# A nanobody against bacterial Cas2

The starting design is a 122-residue nanobody for which modelling finds no convincing position on its target, the bacterial CRISPR-associated protein Cas2.

Target sequence: MANCYIINYDLRKSRDYDSLYAAIRSYGTYAKILESCWAVVSERSATEIRNHLQTVMDEDDGIFVVKSGGAAAWNNVICKNSWLKDNI

Starting nanobody: QVQLVESGGGSVQPGGSLRLSCVVSGYTSSIYITGWFRQVPGKGLEWVSGIWSSDGAAYYADSVKGRFTISQDNAKNTVYLQMNSLKPEDTAMYYCAALGYLSEYSRGRIYWGKGTQVTVSS

Every structure and binding effect described here comes from computing and evaluating model interfaces, and none is measured. Residues are numbered sequentially along each chain, without an antibody numbering scheme. Each step makes replacements in the baseline, the best design so far, and is compared with it.

## The central helix and the loop before it

The first step is Ile33Tyr in CDR1, and predicted affinity increases. A defined pose emerges, with the tyrosine lying against target His52 and hydrogen-bonding to it. An aromatic ring with a hydroxyl can do both, which probably helps seat the binder. Tyr33 enters the baseline.

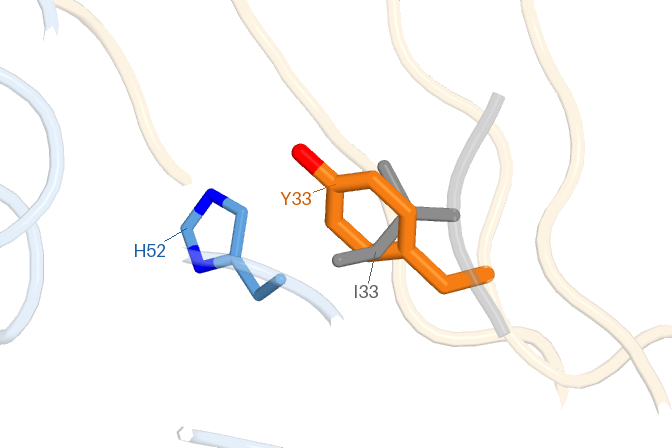
Ile33Tyr beside target His52, with the old side chain gray, the new one orange and the target blue. Only one of the repeated predictions is pictured each time, with dashes for its possible hydrogen bonds; a bond that most other predictions lack is treated as absent in the text.

Leu102Met, Ser103Phe and Ile110Val, made together in CDR3, send computed binding sharply down. In the baseline, Leu102 rests on target Thr47 and Glu48, Ser103 makes a backbone hydrogen bond with target Arg50, and Ile110 meets target Thr55. The variant has no reliable pose, and no single replacement can be blamed.

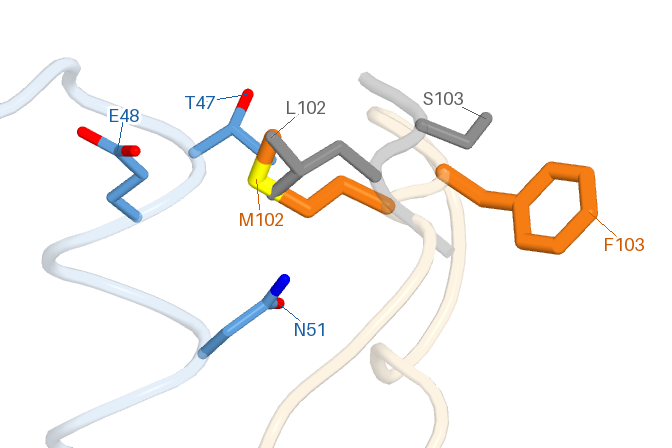
Leu102Met and Ser103Phe near target Thr47, Glu48 and Asn51.

Asp55Glu in CDR2 is predicted to diminish binding greatly. The aspartate forms a salt bridge with target Arg44 while lying close to the negatively charged target Glu43. Glutamate keeps the charge, yet the pose becomes uncertain; its extra length may misplace the carboxylate between attraction and repulsion.

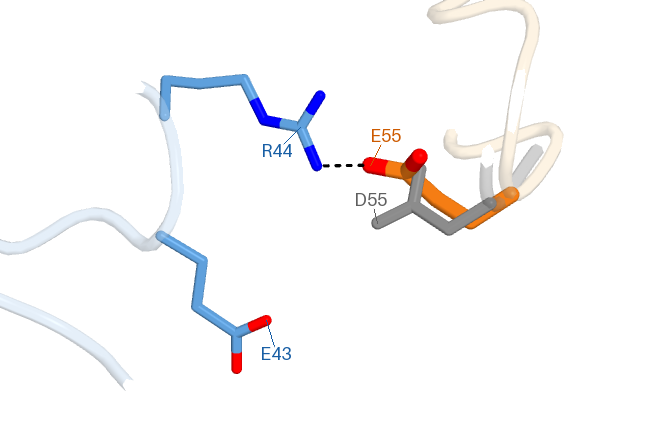
Asp55Glu beside target Glu43 and Arg44.

With Trp52Phe, also in CDR2, predicted affinity increases. Tryptophan lies against target Arg44, Glu48 and His52, whereas phenylalanine here meets just Arg44 and Glu48. The smaller ring may fit better along the hydrocarbon stems of those charged side chains. Phe52 is carried forward.

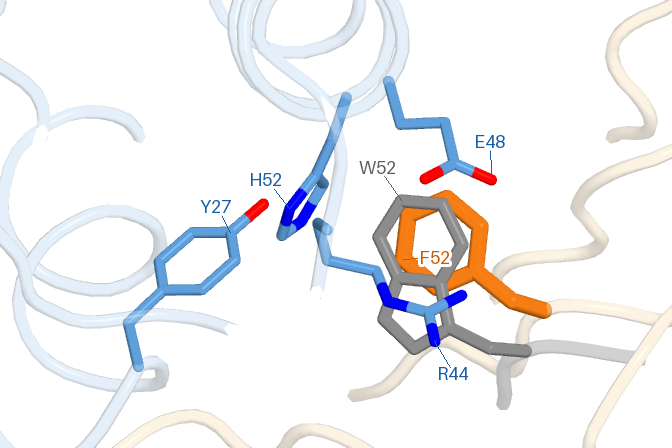
Trp52Phe among target Tyr27, Arg44, Glu48 and His52.

## Along the helix from Arg50 to Gln54

Arg107Lys in CDR3 leaves computed binding about level. Arginine leans on target Gln54 and hydrogen-bonds to its backbone, while lysine only grazes Gln54 and Glu59. That bond apparently contributes little, and the baseline stands.

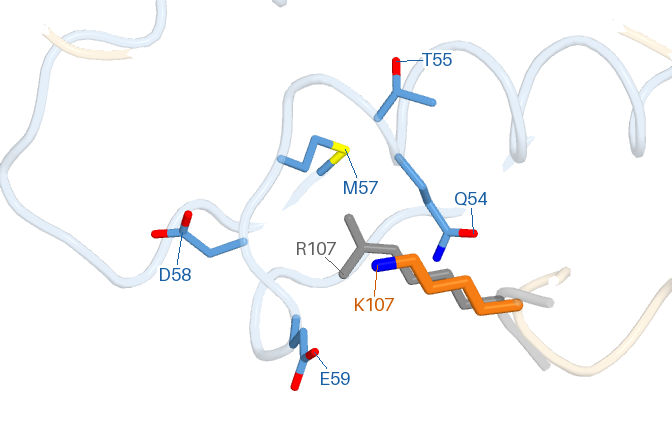
Arg107Lys near target Gln54, Thr55 and Glu59.

Next door, Ser106Thr makes no appreciable difference to predicted affinity. Both residues make a backbone hydrogen bond with target Arg50, so the extra methyl group seems incidental. Binder Arg107 gains contact with target Glu59, but the replacement is not kept.

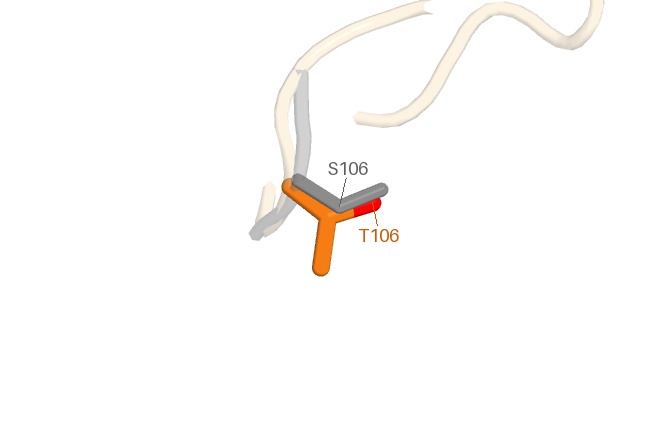
Ser106Thr, with no target residue near enough to be drawn.

The combination of Phe52Gln, Ala57Glu and Arg107Leu is much less likely to bind, by the model. It removes the ring that meets target Arg44 and Glu48, adds a charge where alanine skims Arg44, and gives up the arginine at target Gln54. No dependable pose remains to separate these effects.

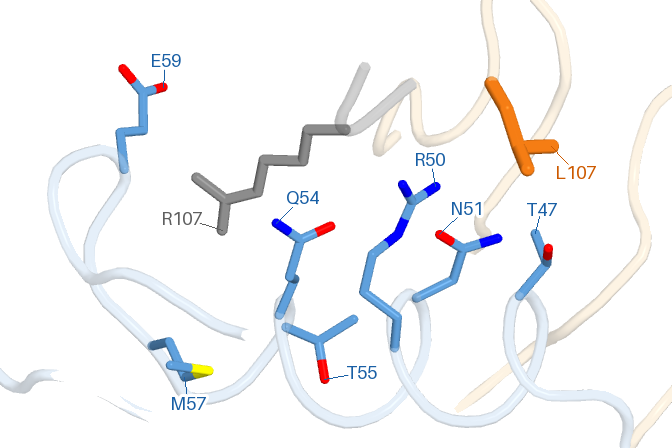
Arg107Leu, laid onto the earlier design's pose, near target Arg50, Gln54 and Glu59.

Tyr32Gln in CDR1 is predicted to boost binding greatly. Glutamine preserves the hydrogen bond to target Asn51 without the ring that pressed against it. Elsewhere, binder Tyr33 gains contact with target Thr55, framework Phe37 with target Val56, and binder Tyr101 with target Thr47, while Ser106 loses its bond to target Arg50. The slimmer, flexible side chain plausibly lets the binder settle along the helix. This becomes the baseline.

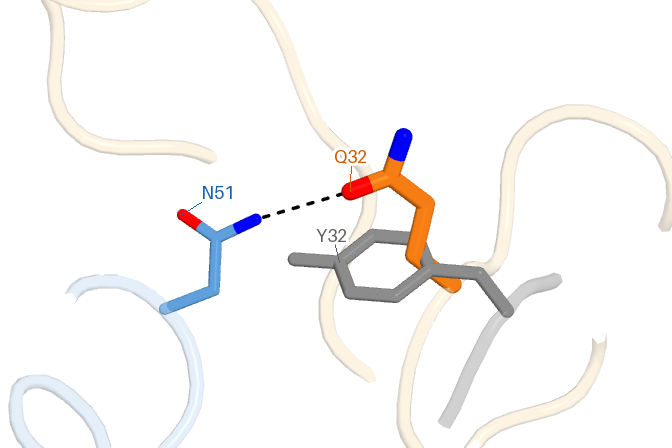
Tyr32Gln beside target Asn51.

## The Arg44 patch and the surrounding loops

With Phe52Asn, computed binding goes down steeply. The ring against target Arg44 and Glu48 gives way to a short amide, and no clear pose survives. Although these target residues are charged, the site seems to need a broad nonpolar surface.

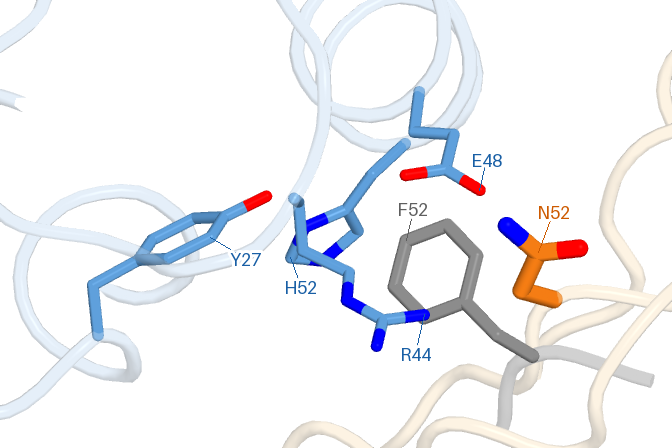
Phe52Asn among target Tyr27, Arg44, Glu48 and His52.

Tyr33Ser, Tyr59Trp and Ile110Asn together bring a large decrease in predicted affinity. They remove Tyr33's hold on target His52 and Thr55, and Ile110's on Thr55. They also enlarge CDR2's Tyr59, which covers target Ser26, Tyr27 and Arg44 and hydrogen-bonds to the arginine. Any of these could account for the unresolved pose.

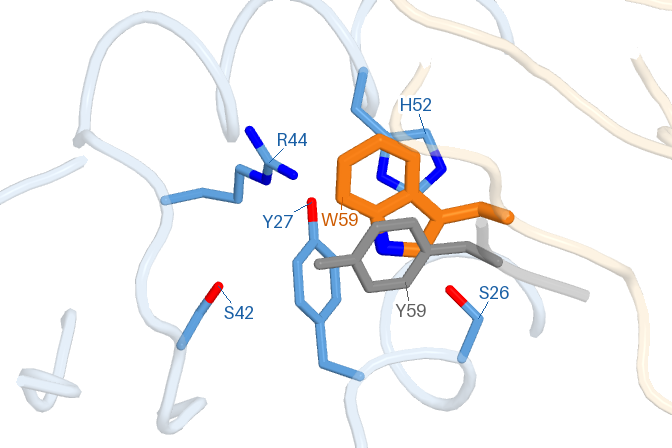
Tyr59Trp near target Ser26, Tyr27 and Arg44.

The next step combines Phe52Ile, Asp55Pro and Tyr59Trp, and is predicted to diminish binding severely. All three original residues engage target Arg44, and proline cannot make the aspartate's salt bridge. The model cannot place this variant with confidence, and the tryptophan's own effect remains unknown.

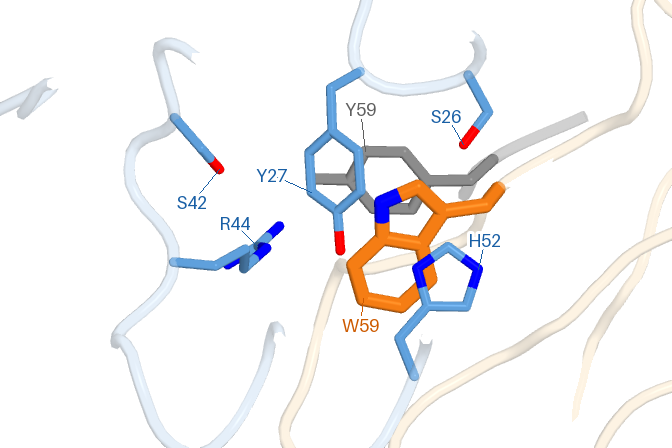
Tyr59Trp with target Ser26, Tyr27, Ser42, Arg44 and His52.

Tyr59Ser alone makes the design far less likely to bind, by the model, and again leaves it without a settled pose. Serine retains a hydroxyl but is presumably too short to span target Ser26, Tyr27 and Arg44.

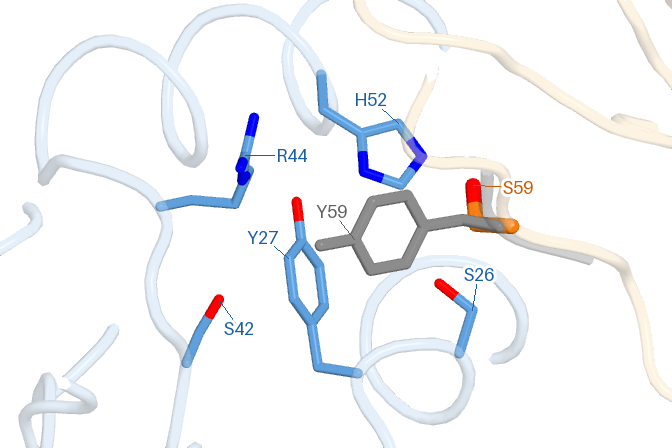
Tyr59Ser near target Ser26, Tyr27 and Arg44.

Predicted affinity holds steady with Tyr105Val in CDR3. Either side chain merely brushes target Arg50, so this ring seems dispensable. The baseline is unchanged.

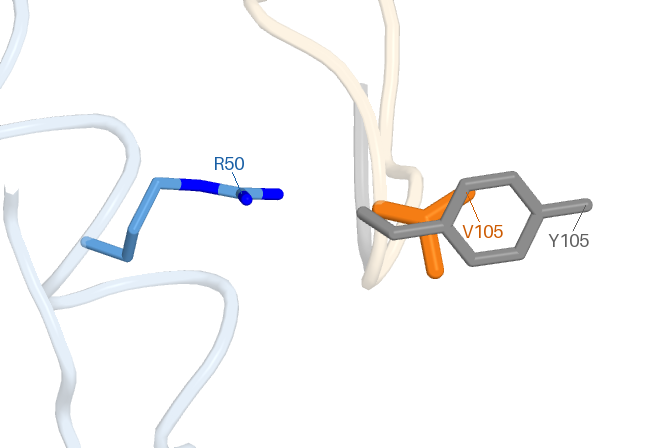
Tyr105Val near target Arg50.

Phe52Tyr drives computed binding down by a wide margin. The ring still meets target Arg44 and Glu48, and the tyrosine adds hydrogen bonds to target Tyr27 and the Glu48 backbone. These contacts do not explain the loss. Possibly the hydroxyl crowds the site, or costs more to strip of water than its bonds repay.

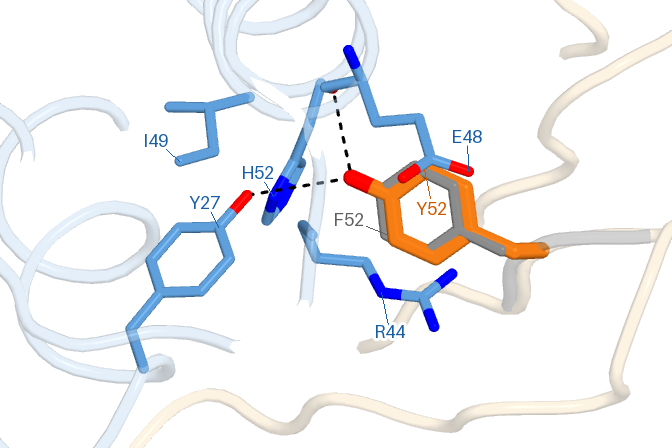
Phe52Tyr among target Tyr27, Arg44, Glu48, Ile49 and His52.

Tyr59Phe has essentially no effect on predicted affinity. The hydrogen bond to target Arg44 disappears, but the ring still covers Ser26, Tyr27 and Arg44 and now reaches target His52. Taken with the serine result, this suggests that the ring matters more than the hydroxyl. The baseline keeps tyrosine.

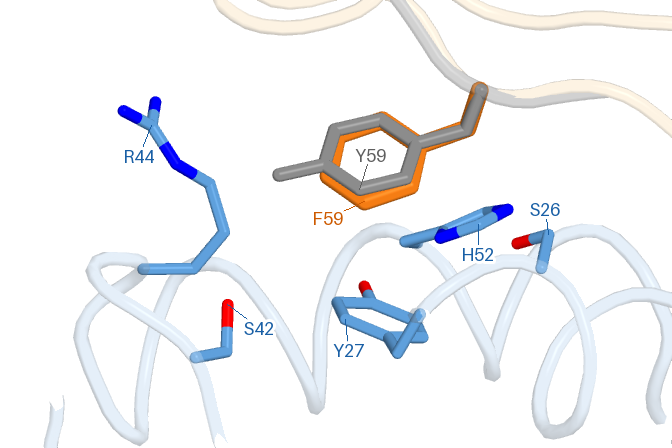
Tyr59Phe near target Ser26, Tyr27, Arg44 and His52.

When Gln32Tyr, Phe52Trp and Tyr105Asn are combined, predicted affinity decreases markedly. Tyr32 keeps the bond to target Asn51 and touches Glu48, Trp52 reaches target His52, and Asn105 remains marginal at target Arg50. Binder Leu102 and Ser106 regain earlier contacts, but Tyr33 loses its packing on target Thr55, Tyr59 on target Arg44 and Tyr101 on target Thr47. The restored bulky rings are the likely cause, since removing each helped earlier.

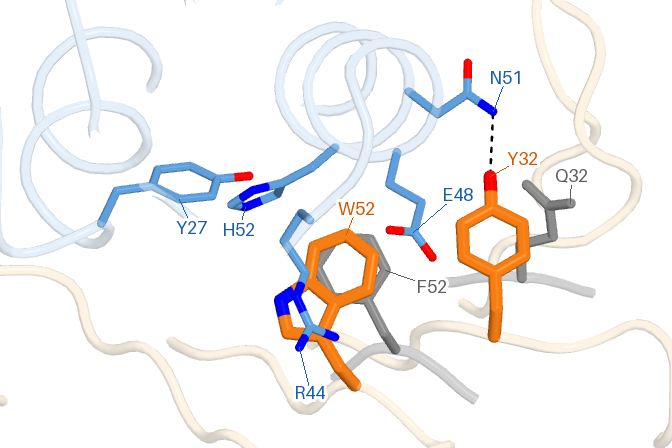
Phe52Trp and Gln32Tyr near target Arg44, Glu48, Asn51 and His52.

Phe52Lys, Ser54Gln and Tyr101Arg send computed binding far down, with no trustworthy pose. Phe52 had rested on target Arg44 and Glu48, Ser54 had grazed them, and Tyr101 had met target Thr47. New positive charges near the target's arginines could be unfavorable, but none of the replacements is isolated.

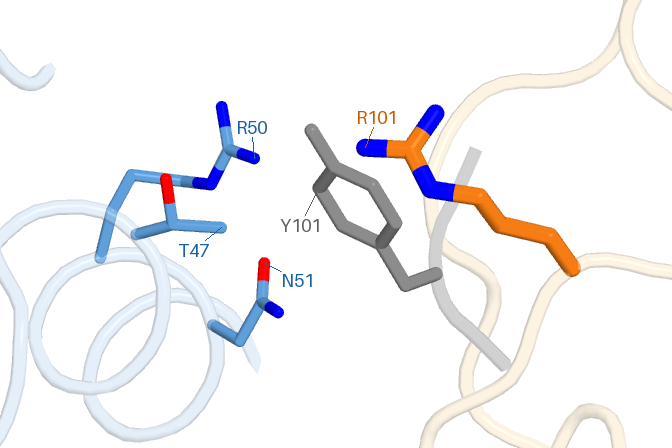
Tyr101Arg, laid onto the earlier design's pose, near target Thr47, Arg50 and Asn51.

## CDR3 across the helix

On its own, Tyr105Asn leaves the design about as likely to bind, by the model. Asparagine, like tyrosine, scarcely reaches target Arg50, and binder Tyr101 loses contact with target Thr47 at no evident cost. The replacement is not adopted, but it supports attributing the earlier combined loss to binder positions 32 and 52.

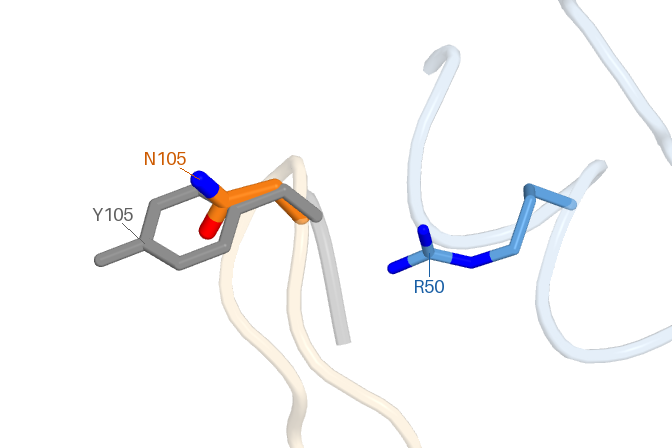
Tyr105Asn near target Arg50.

Leu99Gln, Tyr101Asn and Glu104Arg together are predicted to boost binding. Gln99 keeps leucine's contact with target Asn51 and adds a hydrogen bond to target Gln54. Asn101 only skims target Thr47 and Asn51, and Arg104 grazes target Arg50 without the former backbone hydrogen bond. Binder Gln32 also gains contact with target Glu48. An amide plausibly suits this polar helix face, but the credit belongs to the set, and all three are kept.

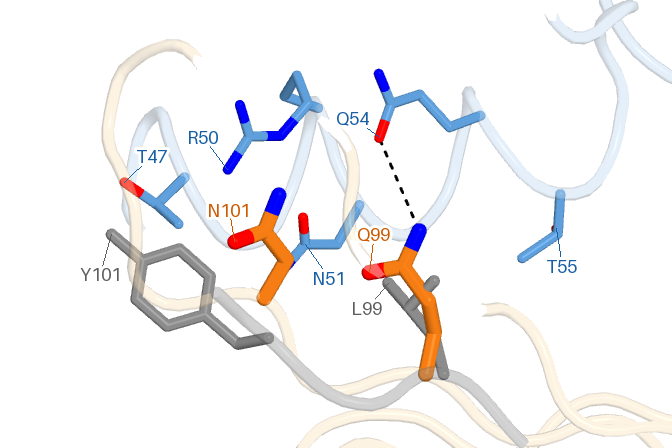
Leu99Gln and Tyr101Asn near target Thr47, Arg50, Asn51 and Gln54.

## The interface as a whole

The best design carries Tyr32Gln, Ile33Tyr, Trp52Phe, Leu99Gln, Tyr101Asn and Glu104Arg. Its modelled interface is confident, and its predicted affinity is far above that of the start.

Final nanobody: QVQLVESGGGSVQPGGSLRLSCVVSGYTSSIQYTGWFRQVPGKGLEWVSGIFSSDGAAYYADSVKGRFTISQDNAKNTVYLQMNSLKPEDTAMYYCAAQGNLSRYSRGRIYWGKGTQVTVSS

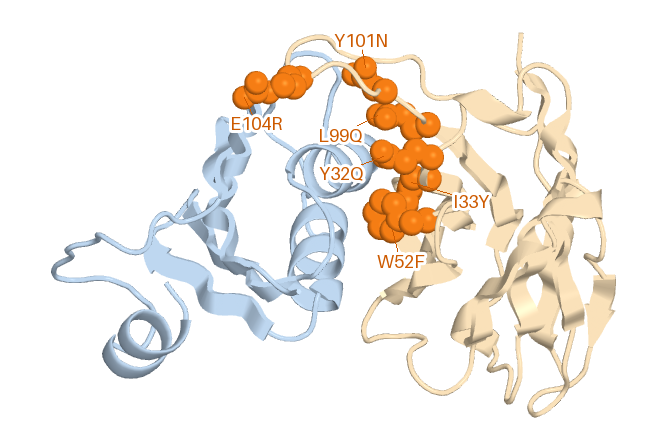
The final complex, with the target pale blue, the binder pale orange and side chains that differ from the start as orange spheres.

Around target Arg44, the predictions favor a close fit from CDR2: phenylalanine at 52, which in the final model also touches target His52; a short aspartate at 55 for the salt bridge; and tyrosine or phenylalanine at 59, extending over target Ser26 and Tyr27.

Along the central helix, they favor binder Tyr33 against target His52 and Thr55, and a slender hydrogen-bonding Gln32 at target Asn51. Binder Gln99, bonding to target Gln54, is supported only as part of its set. Binder Ser103 and Ile110 meet target Arg50 and Thr55, though neither is tested alone.

The unaltered framework also takes part. Its Phe37 meets target Thr55 and Val56, its Trp47 lies across target Ala22, Ala23, Ser26, His52 and Val56, and its Asp62 pairs with target Arg25. Binder positions 105 to 107 tolerate the single replacements tried.

The predictions disfavor tyrosine at binder position 32; tryptophan, tyrosine or asparagine at 52; a longer acid at 55; and serine in place of the ring at 59. On this surface, side-chain size and fit appear to matter more than added hydrogen bonds alone.